The target was a protein of the glyoxalase/bleomycin resistance/extradiol dioxygenase family from Novosphingobium, possibly a single domain of it. Its site consisted mostly of loops, with a few strand residues alongside. All structures and binding outcomes described here were computed, and none came from an assay.

Target sequence: MTVKGLDHVNIIAGDLDETARFYGDLLGLRRGETPGTAMGFKGAWLHDASGTPIIHLMAWNDDRHADLNRGSATGSIDHVALACEDFAGTLARCEALGVEHRVNDRKYGDLRQVFVRDPNNVMLELNFAGD

Starting 92-residue minibinder: SVSEEEKEIARRFLAHLRELHAEGDFDPLYVYLLLAEVVAFASPDLKASAALRVDAQEWKEAREAGDRERMRAALQRFIEKFEEYVRSIEAQ

The predicted pose of the binder on its target:
């Protein structure tokens, strides 16, 4: 077996601070510095509960990203799935923060899912197994 | 066109990479993460970032093997390729 798992997702954020706040407020991902921030690179890493930086952010840059569609397309990637805990708390935060969401409640056994879009239109599938 | 701020960030990345290579006494984890971020910085240029990724991957494999000579050689090649990228954006 060559692949050991998904290491991270890199997101080009239209607004770096807004994106980091979204993931922090809704999902509890902790924002951290990157090596490049000392050089002026506008980026951030978002850490899960184990301290792993599973999401890397870099700010939209008009020069480097001129050929991309800002905040409107993910190509052939339909969504990113995250293993989550605390289904009820997550729904409460969606409501408190005004985040539009859709729920699949145990459509597949004991799995509950919440679907939300981040500020860059990345579709997130939040999976709550046995919660 | 590439902004002066963007060119300055590229110059700072390059200077830092050269410093790490010249010193030879560096934290491998920090270097690995820095190489990945430099590749991300160059990523809209598919040719440049693909070329950088080759040596970033070789550096990672050398680190896993504990081969400091390969690590140093991979870092040197990475720097040479990033110098070429920096020159290309400086001309814009």
């Amino acid at each position: 077996m060559t692949v050991k798992g998904l290491d991270h997702v890199n997101i080009i954020a239209g607004d770096l601070d807004e994106t980091a706040r979204f993931y922090g407020d809704l999902l509890g991902l902790r924002r951290g510095e990157t090596p490049g921030t000392a050089m002026g690179f506008k980026g951030a890493w978002l850490h899960d509960a184990s301290g792993t930086p599973i999401i890397h952010l870099m700010a939209w840059n008009d020069d480097r990203h001129a050929d991309l569609n800002r905040g409107s397309a993910t190509g052939s990637i339909d969504h990113v799935a995250l293993a989550c805990e605390d289904f009820a708390g997550t729904l409460a935060r969606c409501e408190a923060l005004g985040v539009e969401h859709r729920v699949n409640d145990r459509k597949y056994g004991d799995l509950r899912q919440v679907f939300v879009r981040d500020p860059n239109n990345v579709m997130l599938e939040l999976n709550f197994a046995g919660d | 066109s590439v902004s002066e701020e963007e060119k300055e960030i590229a110059r700072r990345f390059l200077a830092h990479l050269r410093e790490l290579h010249a010193e030879g006494d560096f934290d491998p984890l920090y270097v690995y993460l820095l190489l990945a971020e430099v590749v991300a910085f160059a990523s809209p240029d598919l040719k440049a970032s693909a070329a950088l990724r080759v040596d970033a991957q070789e550096w990672k494999e050398a680190r896993e093997a504990g081969d400091r000579e390969r690590m140093r050689a991979a870092l040197q090649r990475f720097i040479e390729k990033f110098e070429e990228y920096v020159r290309s954006i400086e001309a814009q």

One target loop presented Thr34, Pro35, Gly36, Met39, Gly40 and Phe41, and another the polar Asn61, Asp63, Arg64 and His65. Trp45, His56 and Met58 lay in strands. The binder approached mainly through its first two helices. Each candidate was made from the best design so far, called the parent, and compared with it.

The first candidate carried Phe41Val in the binder's second helix, where the phenylalanine had rested against target Phe41 and Arg64. Set against the parent, the variant was predicted to bind tighter, and it became the new parent. Valine touched only target Phe41, while binder Pro44 gained target Asp63 and binder Ile9 lost target Phe41. The smaller side chain may have let the helix settle better, though the contacts alone did not explain the gain.

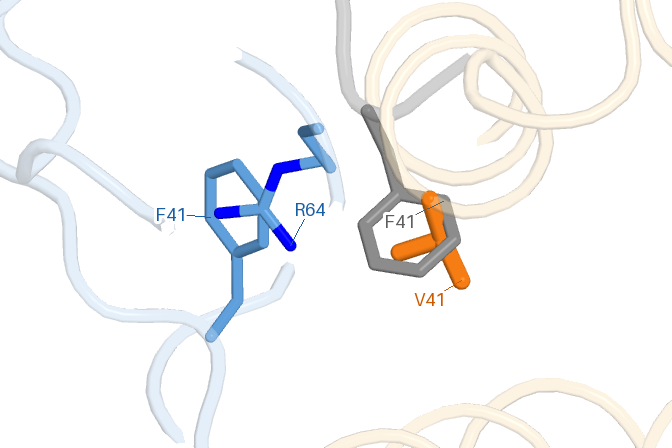
Phe41Val beside target Phe41 and Arg64, with the old side chain gray, the new one orange and target residues blue. Dashes in these pictures mark polar contacts in a single prediction; the text goes by what most predictions agree on, which may be fewer bonds.

Leu34Phe enlarged a second-helix residue that touched target Pro35. The mutation was computed to be binding-neutral and was not kept. The ring reached target Gly36 and Met39 as well, but the wider contact brought no evident benefit.

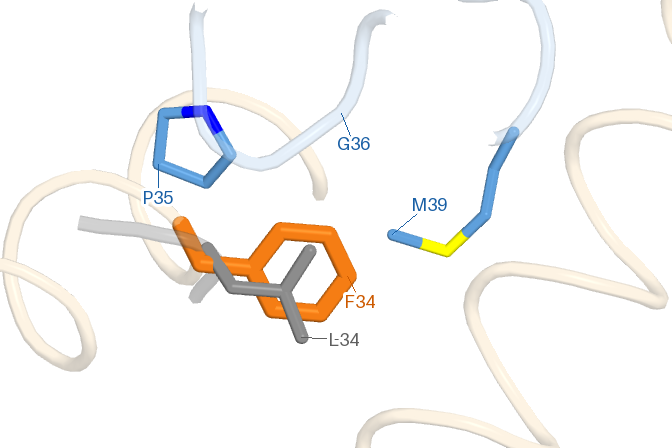
Leu34Phe with target Pro35, Gly36 and Met39.

Pro44Asp altered a binder loop residue lying against target Asp63 and Arg64. Swapping in aspartate left an equally good predicted binder, and the parent stood. Aspartate touched only Arg64 and formed no salt bridge, so its charge apparently went unused.

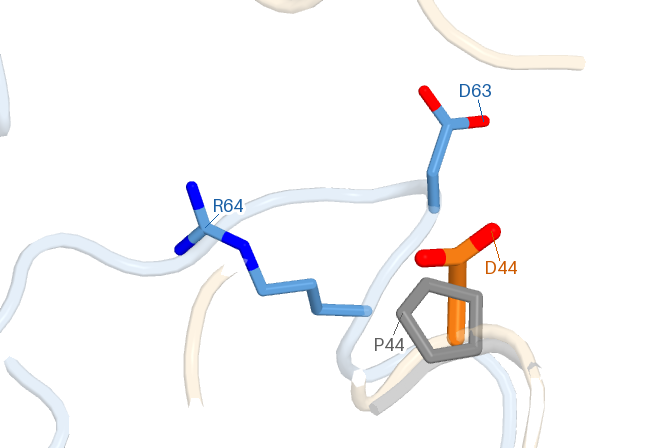
Pro44Asp with target Asp63 and Arg64.

The next candidate combined Glu5Asn and Phe13Met in the first helix with Val41Gln. On the target, Glu5 had grazed Lys42, Phe13 had covered Gly36, Met39 and Phe41, and Val41 had met Phe41. Relative to the parent, predicted binding was far weaker, and the candidate was dropped. It could not be placed reliably on the target. Losing an aromatic ring and making a nonpolar contact polar were both plausible causes.

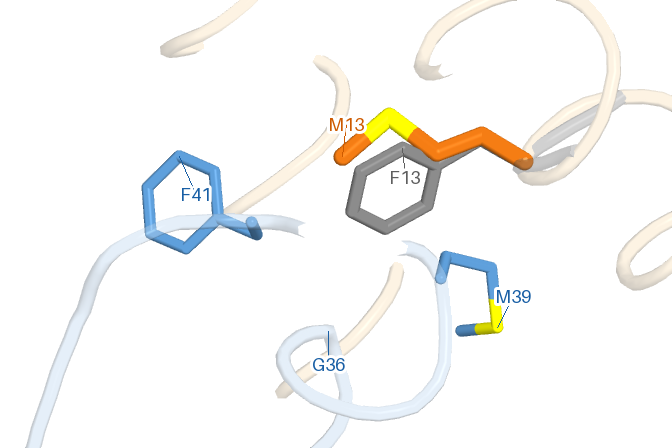
Phe13Met, laid onto the parent's pose, with target Gly36, Met39 and Phe41.

Ile9Thr, Tyr30Trp and Glu37Phe came together. Ile9 had touched target Gly40 and Tyr30 target Pro35, while Glu37, in the second helix, had hydrogen-bonded to target Thr34 and the Gly36 backbone and leaned on target Phe41. The set was a large predicted loss for binding and was discarded. No dependable pose emerged. Phenylalanine could not supply the glutamate's hydrogen bonds, but the other mutations may also have contributed.

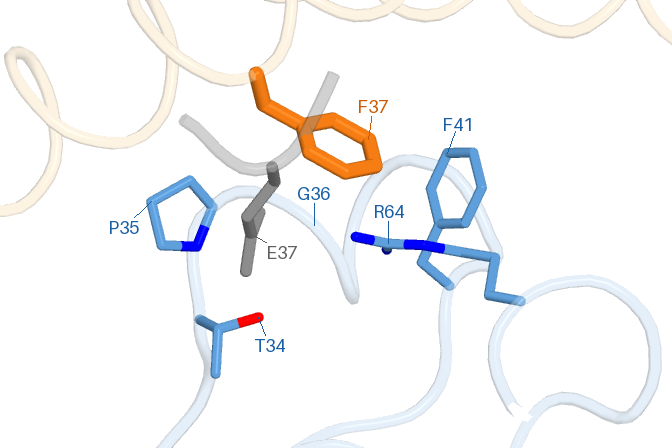
Glu37Phe with target Thr34, Pro35, Gly36, Phe41 and Arg64.

Glu37Asp shortened that same hydrogen-bonding side chain by one methylene group. The substitution left a weaker predicted binder, so glutamate stayed. The variant's placement was uncertain, but since the charge was unchanged, reach to target Thr34 and Gly36 probably mattered.

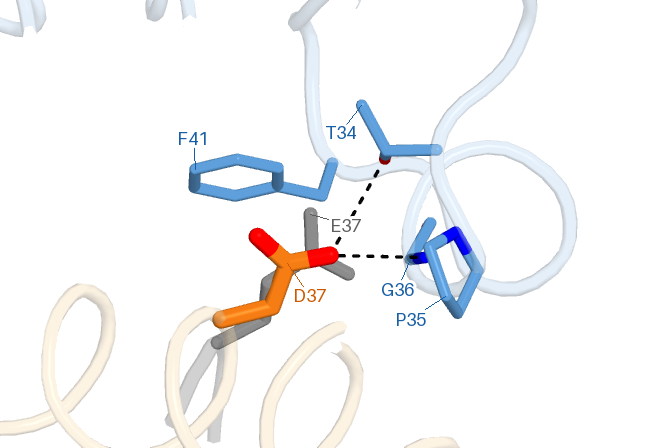
Glu37Asp with target Thr34, Pro35, Gly36 and Phe41.

Glu6Asp, Ile9Val and Tyr30Lys followed. Glu6, in the first helix, had hydrogen-bonded to target Asn61, touched Asp63 and formed a salt bridge with Arg64; Ile9 and Tyr30 had met target Gly40 and Pro35. Variant and parent were predicted to bind about the same, and the parent remained. Asp6 held Asn61 but lost the salt bridge and sat near the like-charged Asp63, to which binder Ser3 lost its hydrogen bonds. Val9 kept Gly40, and Lys30 only brushed Pro35. These contacts seemed dispensable, unless opposing effects cancelled.

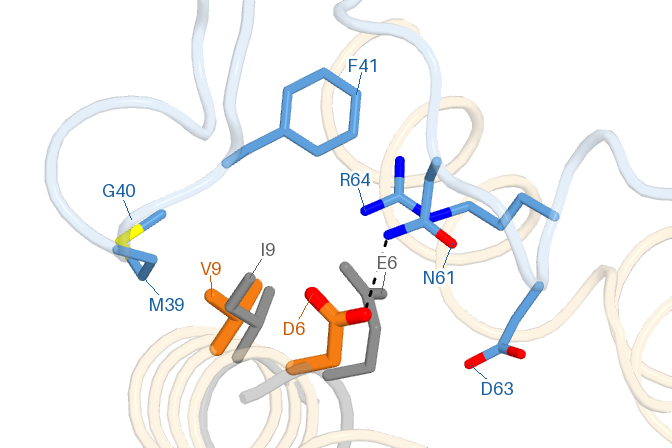
Glu6Asp and Ile9Val with target Met39, Gly40, Phe41, Asn61, Asp63 and Arg64.

Ser1Ala changed the binder's N-terminal residue, which had made only glancing contact with target Asp63. It was binding-neutral in the model and was not adopted. Alanine stayed equally peripheral, so the hydroxyl had probably contributed little.

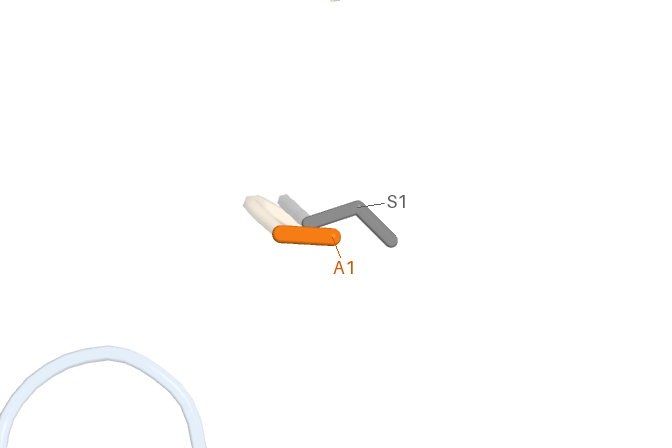
Ser1Ala, with no target residue close enough to be drawn.

Glu6Asn was paired with Leu34Phe, replacing the glutamate beside target Asn61, Asp63 and Arg64 and the leucine on target Pro35. Swapping in both gave a stronger predicted binder, which became the parent. Asn6 gave up the salt bridge but hydrogen-bonded to Asn61 and Asp63, and Phe34 covered Pro35 and Met39. An uncharged amide plausibly suited Asp63 better than another acid did. Leu34Phe had been neutral alone, which pointed toward Asn6 or the combination, but Glu6Asn was never tested separately.

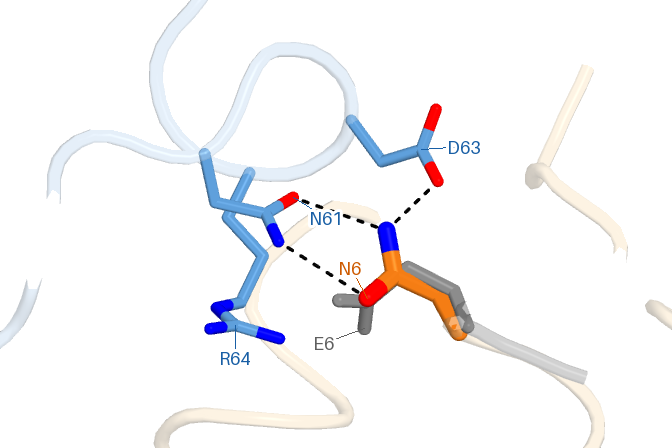
Glu6Asn with target Asn61, Asp63 and Arg64.

Leu33Ile and Glu37Arg changed the second helix, where Leu33 had lain against target Trp45 and Glu37 had bonded to target Thr34 and Gly36. Against the parent, the variant was expected to bind more weakly and was set aside. Ile33 kept Trp45 and added Pro35, whereas Arg37 retained only the contact with target Phe41. The missing hydrogen bonds were the likelier cause.

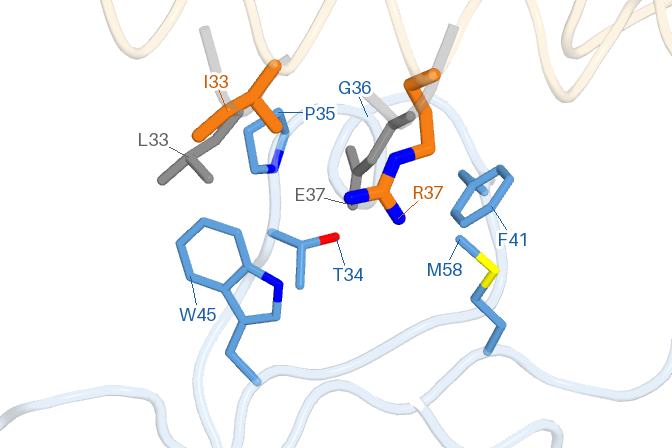
Glu37Arg and Leu33Ile with target Thr34, Pro35, Gly36, Phe41, Trp45 and Met58.

Phe34Val removed the ring spanning target Pro35 and Met39. It was a predicted loss for binding, and phenylalanine was retained. Valine touched only Pro35, although binder Asn6 pressed closer to target Asp63. Leucine had also lacked Met39 without penalty, so valine's shorter reach or poorer fit to a helix may have been responsible.

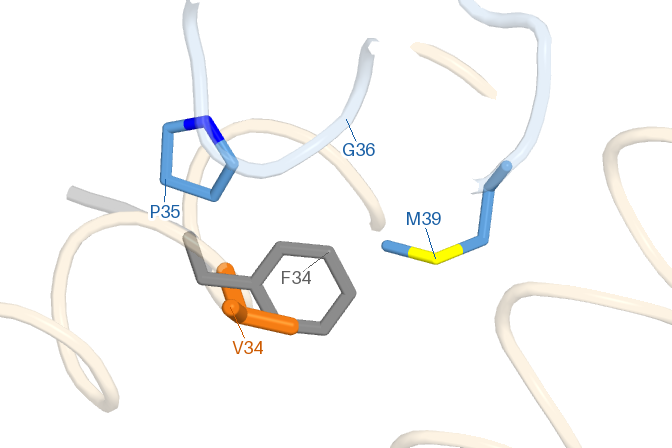
Phe34Val with target Pro35, Gly36 and Met39.

Ala40Glu lengthened a second-helix residue that had scarcely reached target Met58 and Arg64. Introducing glutamate made a stronger predicted binder, and the mutation was carried forward. The side chain lay along target Phe41, Met58 and Arg64, formed a salt bridge with Arg64 and hydrogen-bonded to His65. It appeared to fill unused space while bringing its charge to complementary partners.

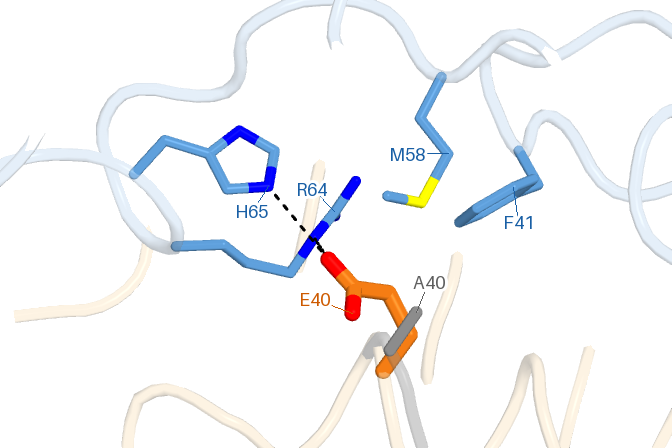
Ala40Glu with target Phe41, Met58, Arg64 and His65.

Phe13Tyr and Glu40Gln added a hydroxyl to the ring over target Gly36, Met39 and Phe41, and neutralized the partner of target Arg64 and His65. Compared with the parent, the variant was predicted to bind far more weakly and was rejected. Its pose was unresolved. A buried hydroxyl, a lost salt bridge or both could have been responsible.

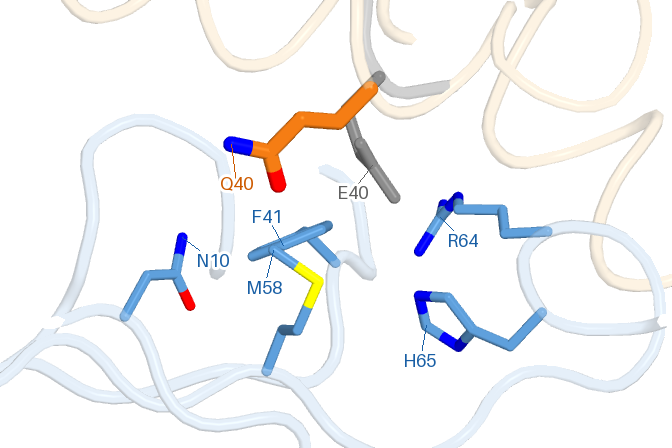
Glu40Gln with target Asn10, Phe41, Met58, Arg64 and His65.

Glu37Val put a short nonpolar residue in place of the hydrogen-bond partner of target Thr34 and Gly36. This was a large computed loss for binding and was not kept. Valine touched target Pro35 and Phe41 but made neither bond. Binder Phe34 also lost a contact with target Gly36, and Glu40 its bond to target His65, suggesting that Glu37 helped position its neighbors.

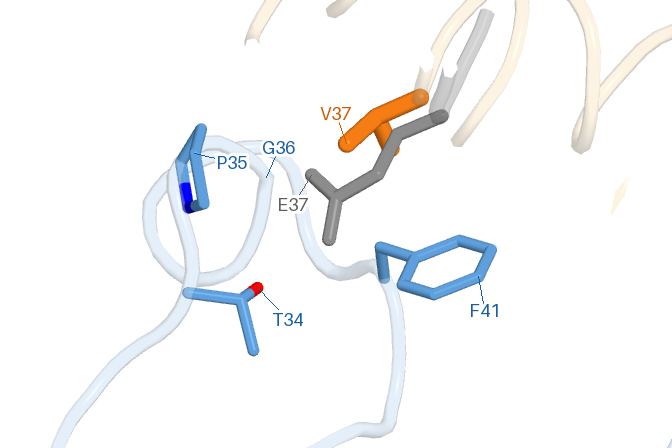
Glu37Val with target Thr34, Pro35, Gly36 and Phe41.

Asn6His, Leu33Val and Val41Gln altered, respectively, the hydrogen bonds to target Asn61 and Asp63, the contact with target Trp45 and that with target Phe41. Swapping them in left a far weaker predicted binder, and the parent stood. No trustworthy arrangement was found. Val41Gln had now appeared twice in poor candidates, but never alone, so its share was unknown.

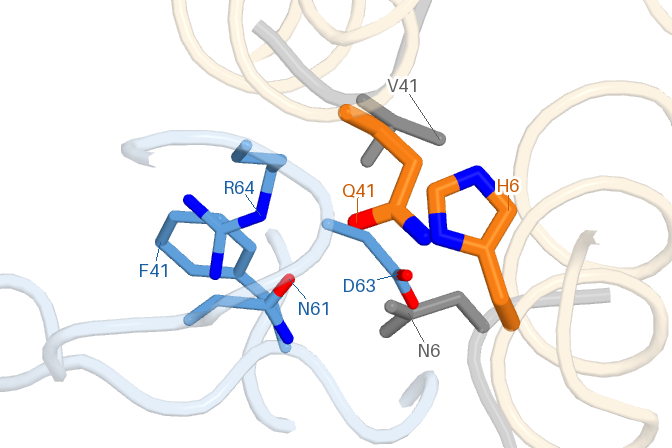
Asn6His and Val41Gln with target Phe41, Asn61, Asp63 and Arg64.

Phe13Leu replaced the ring covering target Gly36, Met39 and Phe41. Beside the parent, the variant was modelled as binding more weakly and was dropped. Leucine reached only Met39, so hydrophobicity without the ring's breadth seemed insufficient.

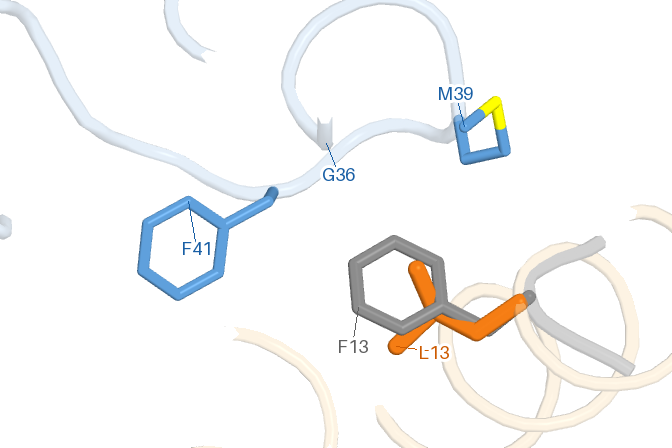
Phe13Leu with target Gly36, Met39 and Phe41.

Asn6Gln extended the amide that bonded to target Asn61 and Asp63. It was a large predicted loss for binding, so asparagine stayed. Glutamine made neither bond and merely skimmed target Asn61 and Arg64. The similarly long glutamate had bonded to Asn61, so the problem was probably placement of the amide rather than length alone.

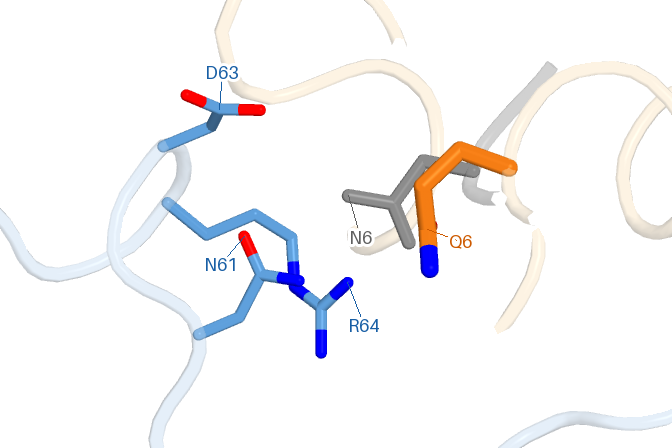
Asn6Gln with target Asn61, Asp63 and Arg64.

Leu33Phe came with Leu46Pro in the third helix and Ile89Leu in the fourth. Only Leu33, against target Trp45, had made a steady contact. Swapping in all three produced a stronger predicted binder and a new parent. Phe33 met target His8 and His56 as well as Trp45, while Pro46 and Leu89 made no lasting target contact. A ring among aromatic neighbors was the likeliest explanation, though effects of the other mutations on the fold could not be excluded.

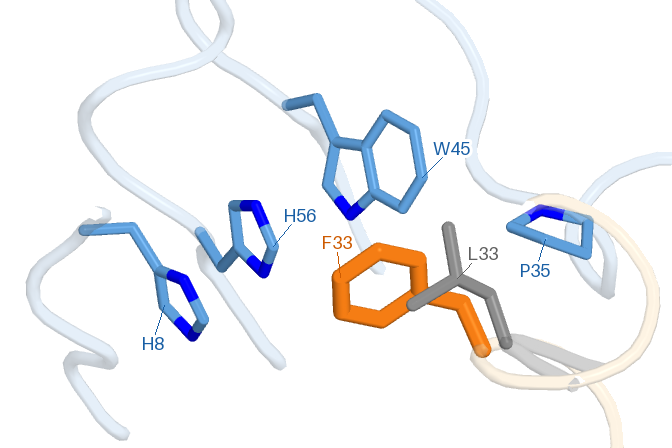
Leu33Phe with target His8, Pro35, Trp45 and His56.

Val2Ile, Phe34Asn and Ser43Phe were combined. On the target, Val2 had touched Asp63, Phe34 had covered Pro35, Gly36 and Met39, and Ser43, at the end of the second helix, had grazed Arg64. Against the parent, predicted binding was far weaker, and the candidate was discarded. It had no reliable pose. A polar residue on the nonpolar patch or crowding near Arg64 might have been the cause.

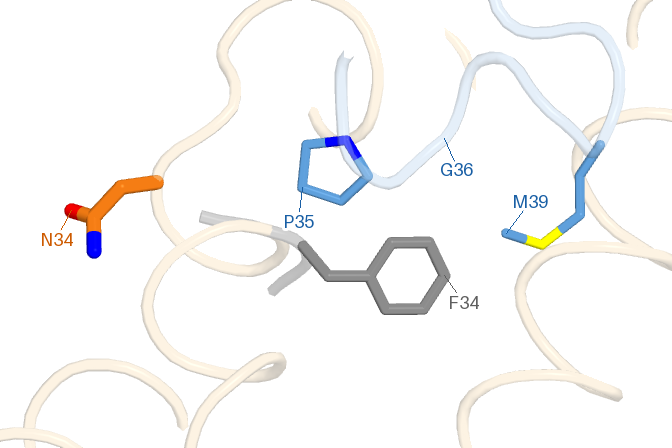
Phe34Asn, laid onto the parent's pose, with target Pro35, Gly36 and Met39.

The best design therefore carried Glu6Asn, Leu33Phe, Leu34Phe, Ala40Glu, Phe41Val, Leu46Pro and Ile89Leu. It was predicted to bind far better than the starting design, with a confidently modelled interface.

Final sequence: SVSEENKEIARRFLAHLRELHAEGDFDPLYVYFFLAEVVEVASPDPKASAALRVDAQEWKEAREAGDRERMRAALQRFIEKFEEYVRSLEAQ

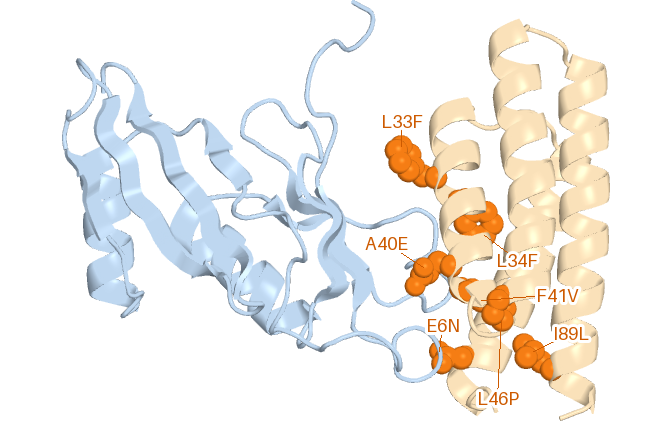
The final complex, with the target pale blue, the binder pale orange and side chains that differ from the start as orange spheres.

The predictions favored nonpolar cover for the target's loop from Pro35 to Phe41: phenylalanine at binder position 13, phenylalanine or leucine at 34, and the compact valine at 41. Phenylalanine at 33, facing target His8, Trp45 and His56, was favored in combination with other changes. Polar contacts needed accurate placement, with binder Glu37 bonding to target Thr34 and the Gly36 backbone, Glu40 to target Arg64 and His65, and Asn6 to target Asn61 and Asp63. Binder positions 1, 9, 30 and 44 tolerated some change.

The predictions disfavored every replacement tried for Glu37, along with leucine at 13, valine at 34 and glutamine at 6. Polar residues at 34 or 41 and removal of the charge at 40 also looked unfavorable, although that evidence came only from combined mutations.